Designing a minibinder against an ASCH domain protein

The target is an ASCH domain-containing protein, shown here as what may be a single domain of it. Its binding site spans strands, loops and helices, and mixes several arginines with polar and hydrophobic side chains.

The target sequence: MDVWAEVEKLQGKTLKTLAQNKPFDVVLVGTQRVIVRPHVRGVERPIRREAIEDAFGELAMRGELTRSEIQERYSNFNPAYVAAILAALPGVTYSLNPIRLRHQAAR

The starting binder, 69 residues long: METRNERAGRYAARVVKRLGVPNDGDLWDDAVDAVVDYIVRGRDLDLVEAFAARFIRIQRRIRARRAAQ

Here is the predicted structure of the unmutated complex.
């Protein structure tokens, strides 16, 4: 799977954070980052491409990844948005309490 | 290259962590968002921690009230 190509398909869409269901727009997907804009205060958040790709890499390798692991390893200040973006990718599901992503490769 | 909003996010996360908010829940997410907004809107940087502390205190009270209902 080309992770960034799938992220590019999200440009212009509105997603929701997984636990709180807070809406945010995927404003722009560039070559080095994605810009999201939460609806509540409207302050744009840049998220680095490598944060998303490396988090997906661990998710794919292990089969699971939690929001806390995303925060600790990949995105210290945008973990809720990274989790929601990853959950929108093909083959990714999630559960709550805690937020845990799972990846099921097509077989 | 780090953008202005990335730098605000890194500082906000540091402040919220210093104020003792666990990094595994909704309060962390809400506090970081609010502090980033405070910084980006050009508010007095000397007051960021005081703003964050008050925001967190208020949010804890709101959440406690909701849990009691």
């Amino acid at each position: 799977m080309d992770v960034w190509a799938e992220v590019e398909k999200l440009q212009g869409k509105t997603l929701k954070t997984l636990a709180q269901n807070k809406p945010f727009d995927v404003v722009l997907v560039g070559t080095q980052r994605v810009i999201v804009r939460p609806h509540v205060r409207g302050v744009e958040r840049p998220i680095r491409r490598e944060a998303i790709e490396d988090a997906f890499g661990e998710l794919a390798m292990r089969g699971e990844l939690t929001r806390s692991e995303i925060q600790e390893r990949y995105s210290n200040f945008n973990p809720a948005y990274v989790a929601a973006i990853l959950a929108a990718l093909p083959g990714v599901t999630y559960s709550l309490n805690p937020i845990r992503l799972r990846h099921q490769a097509a077989r | 290259m780090e953008t202005r909003n990335e730098r605000a996010g890194r500082y906000a996360a540091r402040v919220v962590k210093r104020l003792g908010v666990p990094n595994d829940g909704d309060l962390w997410d809400d506090a970081v968002d609010a502090v980033v907004d405070y910084i980006v809107r050009g508010r007095d940087l000397d007051l960021v921690e005081a703003f964050a502390a008050r925001f967190i205190r208020i949010q804890r009270r709101i959440r406690a009230r909701r849990a009691a209902q």

All structures and outcomes here are computed, and none has been checked by experiment. Each mutant is compared with the parent sequence, meaning the best design up to that point. Edits always refer to the binder.

Asn5, in the binder's first helix, hydrogen-bonds to the backbone of target Glu44 and rests against target Pro46. Does N5H improve binding, or is it a liability? It's a predicted liability. The mutant has no reliable docked position, perhaps because a histidine ring fits poorly where the small amide sat.

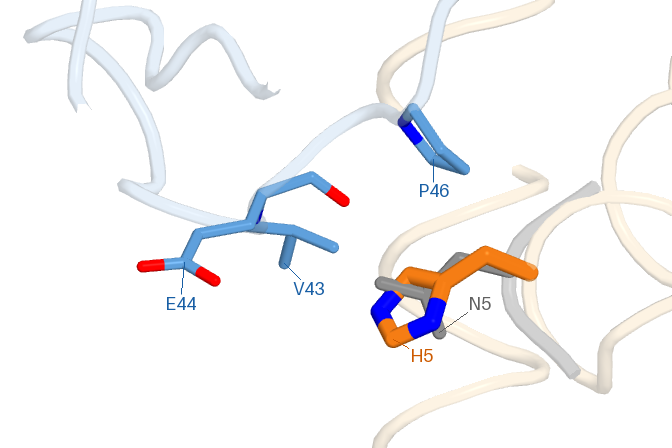
N5H beside target Val43, Glu44 and Pro46, with the old side chain in gray, the new one in orange and the target in blue. These views use one predicted model apiece and draw its polar contacts as dashes; only those that persist from model to model count as bonds in the text.

N5R/D26Q/V32I/D37E changes Asn5 along with three residues of the second helix: Asp26 touches target Gln20, Val32 touches target Phe77, and Asp37 touches target Arg41 and Val43. Does this mutant bind more tightly than the parent sequence? No, predicted binding is weaker. Its placement is uncertain, and the four edits can't be judged separately.

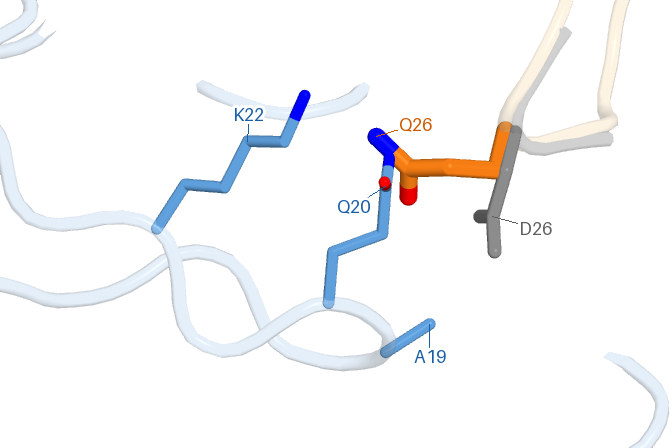
D26Q laid onto the parent's pose, near target Ala19, Gln20 and Lys22.

T3N/A13L/N23S/D26Y replaces Thr3, which grazes target Arg33 and Pro46, and Ala13, which grazes target Asn76 and Phe77. It also replaces Asn23, a loop residue hydrogen-bonded to target Arg67 and Gln71, and Asp26, next to target Gln20. Is binding lower or higher afterward? Lower, by prediction, with no dependable pose. Lost polar contacts or added bulk could each be responsible.

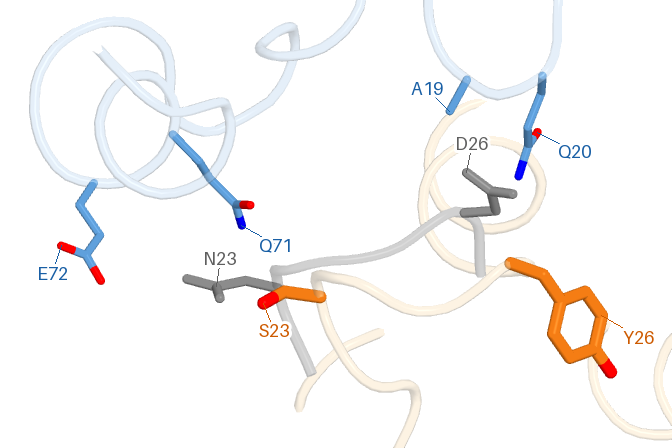
N23S and D26Y with target Ala19, Gln20, Gln71 and Glu72.

Val36, in the second helix, lies against target Arg45. Does the binder do better with V36F? Yes, it is predicted to bind far better. Phe36 keeps that contact and also reaches target Val43 and Phe77. The ring probably covers a nonpolar patch that valine was too short to span. Elsewhere a few contacts are lost, while binder Ala13 and Trp28 engage target Asn76. This mutant becomes the parent sequence.

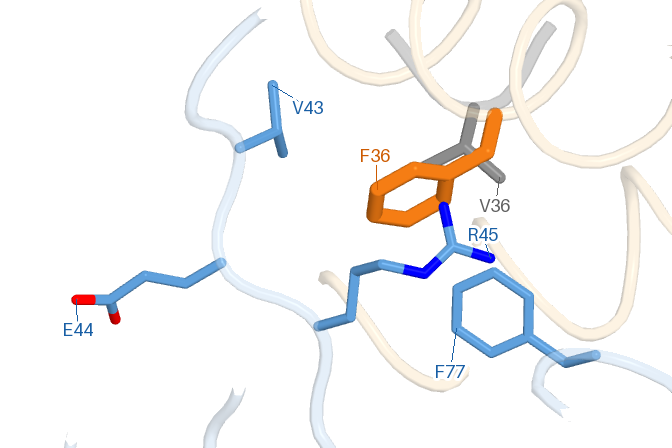
V36F among target Val43, Glu44, Arg45 and Phe77.

In this parent, Ala13 touches target Asn76, and Asn23 contacts target Arg67, Ser68 and Gln71. Asp33 forms a salt bridge with target Arg45 and a hydrogen bond with target Tyr81, while binder Arg41 only brushes the target's own Arg41. Would A13P/N23M/D33A/R41K bind less well? Yes, much less well in the model, with no convincing complex. Proline may disrupt the first helix, and alanine cannot keep the salt bridge, but neither effect is isolated.

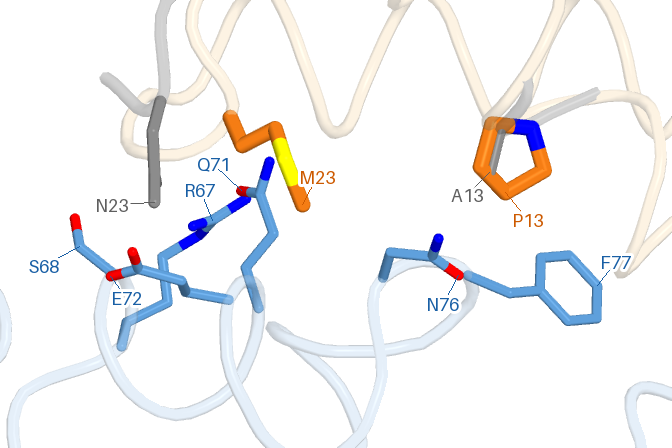
N23M and A13P laid onto the parent's pose, near target Arg67, Ser68, Gln71, Asn76 and Phe77.

Gly9, in the first helix, makes only glancing contact with target Phe77. Is G9F likely to strengthen binding? No, it is predicted to weaken it sharply, and the docking becomes unreliable. There may simply be no room for a ring here.

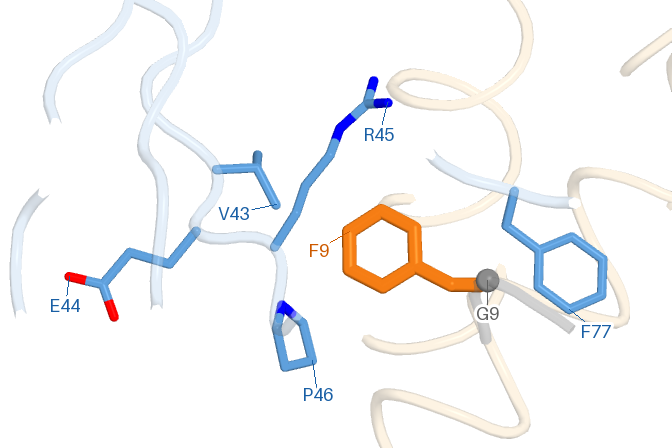
G9F facing target Arg45, Pro46 and Phe77.

Gly25, early in the second helix, hydrogen-bonds through its backbone to target Arg67. Is G25W a help or a liability? Neither; it's neutral in the prediction. Trp25 lies against target Arg67, Ser68 and Gln71, but the backbone bond goes, as do contacts from binder Met1 and Glu6 to target Arg33. Gains and losses seem to cancel, and the parent stays.

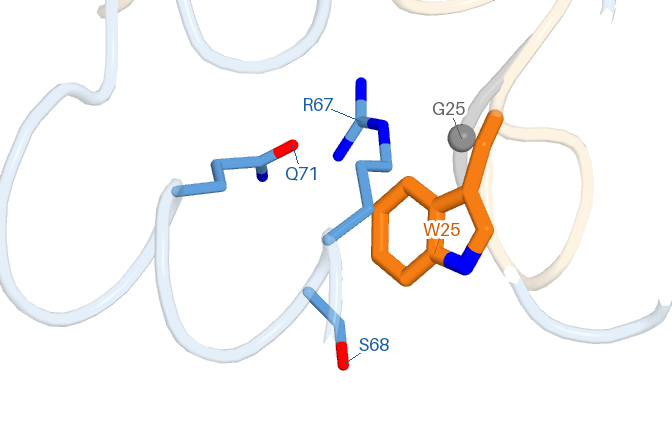
G25W with target Arg67, Ser68 and Gln71.

A13I/D33W/F36Y/D37E alters Ala13 beside target Asn76, Asp33 at target Arg45 and Tyr81, Phe36 on its nonpolar patch, and Asp37, now paired with target Arg41. Does it bind more tightly than the parent? No, predicted binding is far weaker, and no trustworthy pose emerges. Swapping a salt-bridging aspartate for bulky tryptophan is a plausible cause, though any of the edits could contribute.

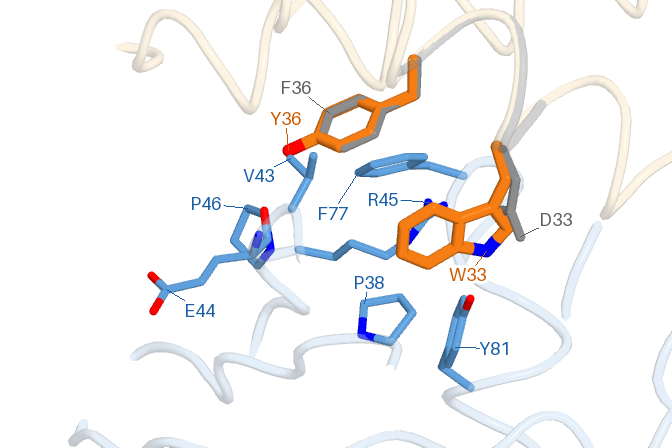
F36Y and D33W laid onto the parent's pose, near target Val43, Arg45, Phe77 and Tyr81.

D33R changes only the aspartate that bonds to target Arg45 and Tyr81. Does binding go down or up? The predicted binding drops steeply, and the binder has no clear position. A positive charge now stands where the partner of a target arginine was, so attraction probably turns into repulsion. This fits the poor showing of both earlier mutants that removed this acid.

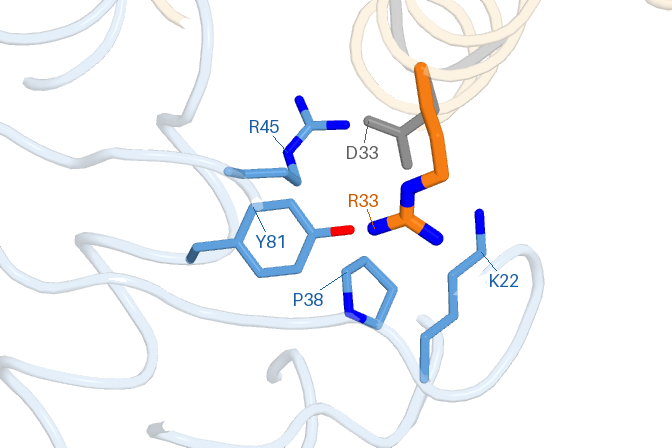
D33R laid onto the parent's pose, near target Lys22, Arg45 and Tyr81.

G9T puts a modest side chain on the glycine that skims target Phe77. Does it make the binder bind better? No, far worse by prediction, again without a settled pose. With both threonine and phenylalanine faring badly, the likely explanation is that the helix needs very close clearance here.

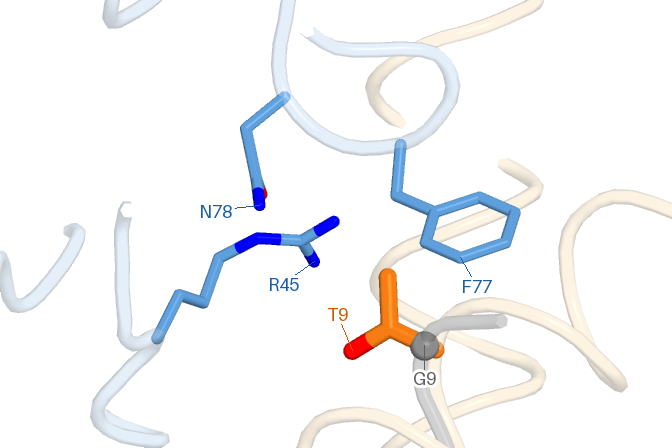
G9T near target Arg45, Phe77 and Asn78.

Phe36 sits against target Val43, Arg45 and Phe77. Would F36N bind less well than the parent? Yes, it is expected to bind much less well, and it can't be docked with confidence. A short polar amide is presumably a poor substitute for the ring's broad nonpolar surface.

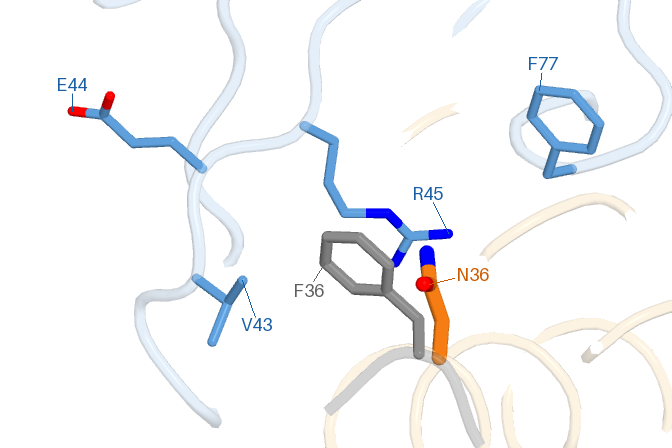
F36N among target Val43, Glu44, Arg45 and Phe77.

Asp37 touches target Arg41 and forms a salt bridge with it. Is D37E alone likely to strengthen binding? Yes, and the predicted gain is large. Glu37 keeps the salt bridge and adds contact with target Val43, although binder Asp33 loses its bond to target Tyr81. The extra methylene probably lets the side chain lie along the valine while still reaching the charge. Two poorer mutants carried this same edit, which shows how companions can hide a useful change. This is the new parent sequence.

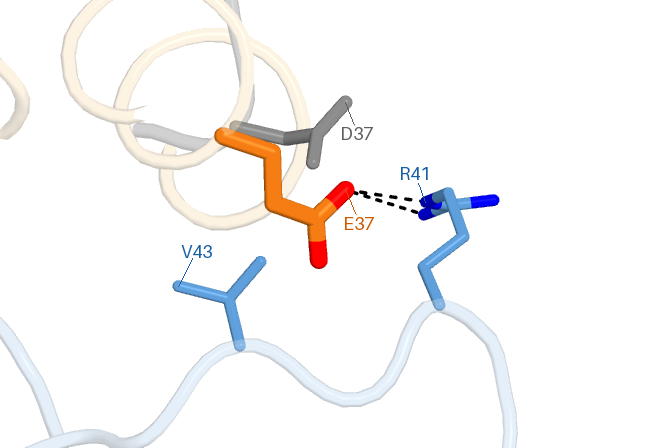
D37E with target Arg41 and Val43.

M1E/E6Y/D29H/E37D changes Met1, whose backbone bonds to target Arg33, and three acids. Glu6 pairs with target Arg33 and Arg48, Asp29 with target Arg67, and Glu37 with target Arg41. Does the set improve binding or hurt it? It's a severe predicted liability, with no credible pose. Removing two salt-bridging acids and shortening a third is a likely reason, though their shares are unknown.

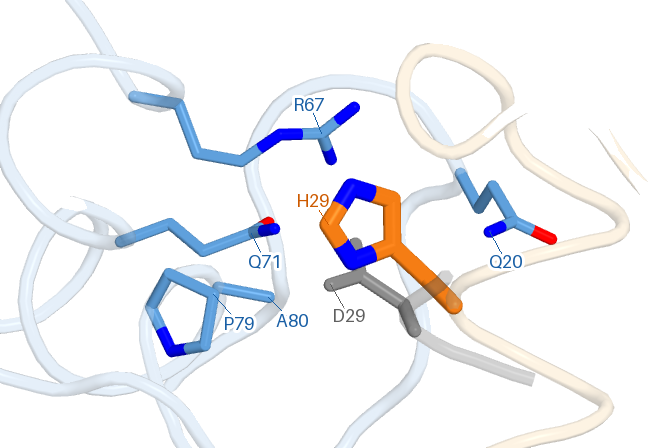
D29H near target Gln20, Arg67, Gln71 and Pro79.

N5Q lengthens the asparagine that touches target Pro46 and bonds to the backbone of target Glu44. Does this mutant bind more tightly? No, modelled binding is weaker. Gln5 keeps the proline contact but loses the hydrogen bond, and binder Trp28 lets go of target Asn76. As with histidine, a larger side chain seems to suit this spot less well.

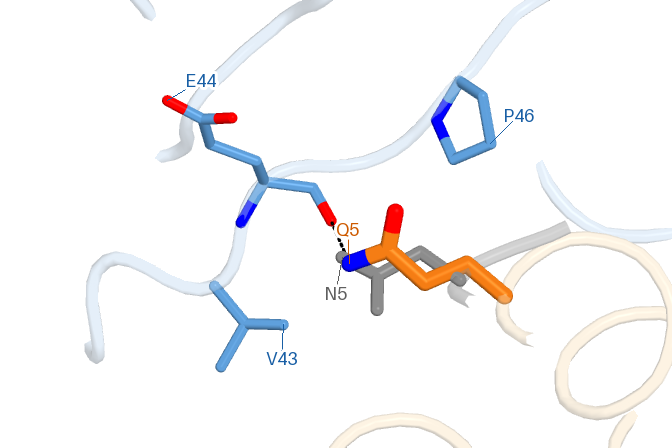
N5Q beside target Val43, Glu44 and Pro46.

Binder Arg41 hydrogen-bonds to the backbone of target Arg41. Is binding lower or higher after R41Q? Neither; the prediction is essentially the same. Gln41 makes no lasting contact with the target, so the lost bond apparently mattered little. The parent is kept.

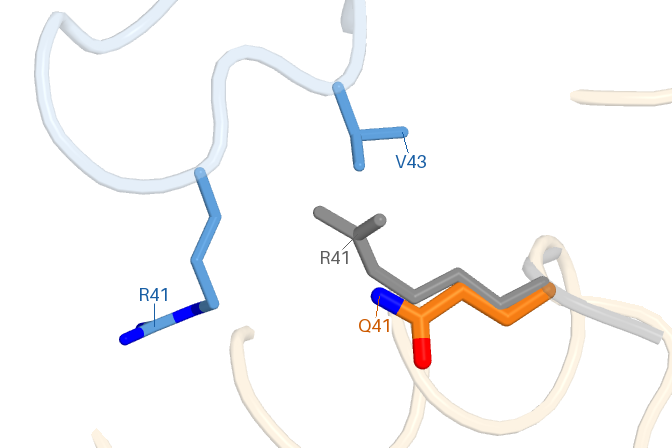
R41Q in the binder, near target Arg41 and Val43.

G25P/F36Y/Y38R/E49R edits Gly25, which now only grazes target Arg67, and Phe36, against target Val43, Arg45 and Phe77. Tyr38 and the third helix's Glu49 have no steady target contact. Does the binder do better with these four? Yes, it is predicted to bind better. Pro25 rests against target Arg67 and makes a backbone hydrogen bond to it. Tyr36 keeps the ring contacts and adds a hydrogen bond to the backbone of target Glu44, while binder Asn5 loses its own bond there and binder Asn23 releases target Ser68. Neither new arginine contacts the target steadily. Proline often suits the start of a helix, and tyrosine adds a hydroxyl without giving up the ring, but no single edit can take the credit. All four carry forward.

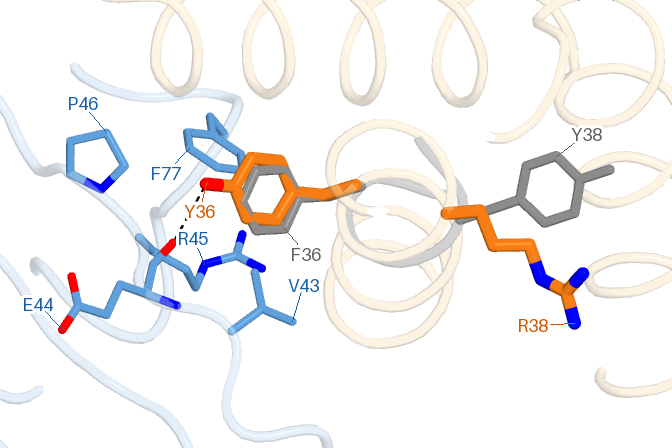
F36Y and Y38R, with target Val43, Glu44, Arg45 and Phe77.

E2D/W28R/D29K/E37D changes Glu2, which brushes target Arg48, and Trp28, which lies against target Gln71 and Asn76 and bonds to the latter's backbone. It also changes Asp29 and Glu37, partners of target Arg67 and Arg41. Would it bind less well than the parent? Yes, far less well in the prediction, with no reliable pose. Two new positive charges near target Arg67 may be repelled, and the tryptophan contacts and glutamate's reach are given up too.

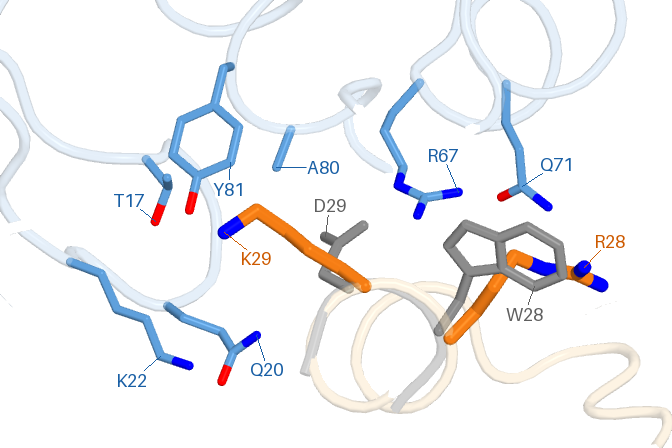
W28R and D29K laid onto the parent's pose, near target Gln20, Lys22, Arg67 and Gln71.

The best design overall therefore differs from the start by G25P/V36Y/D37E/Y38R/E49R. It is predicted to bind far better than the starting binder, with a confidently modelled interface.

Its sequence: METRNERAGRYAARVVKRLGVPNDPDLWDDAVDAVYERIVRGRDLDLVRAFAARFIRIQRRIRARRAAQ

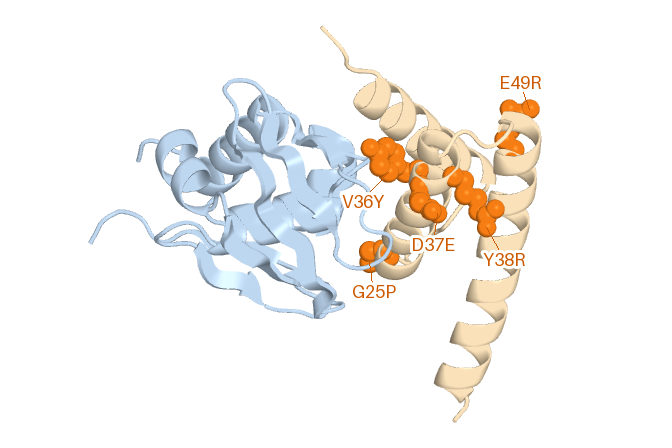
The final complex, with the target in pale blue, the binder in pale orange and the side chains that differ from the start as orange spheres.

For this target, the predictions favor a binder that meets its positive charges with acids. Binder Glu6 pairs with target Arg33 and Arg48, Asp29 with target Arg67, Asp30 with target Lys22, and Asp33 with target Arg41 and Arg45. At binder position 37, glutamate is favored over aspartate, reaching target Val43 as well as Arg41. Support is most direct at positions 33 and 37, which were edited alone.

The predictions also favor an aromatic ring at binder position 36, spanning target Val43, Arg45 and Phe77. Binder Trp28, Val32 and Val40 supply further packing, though their individual worth is untested. Glycine is preferred at binder position 9 and asparagine at 5, while 25 and 41 are more tolerant. The changes to avoid are bulk at position 9, a small polar residue at 36, and positive charge where a binder acid faces a target arginine.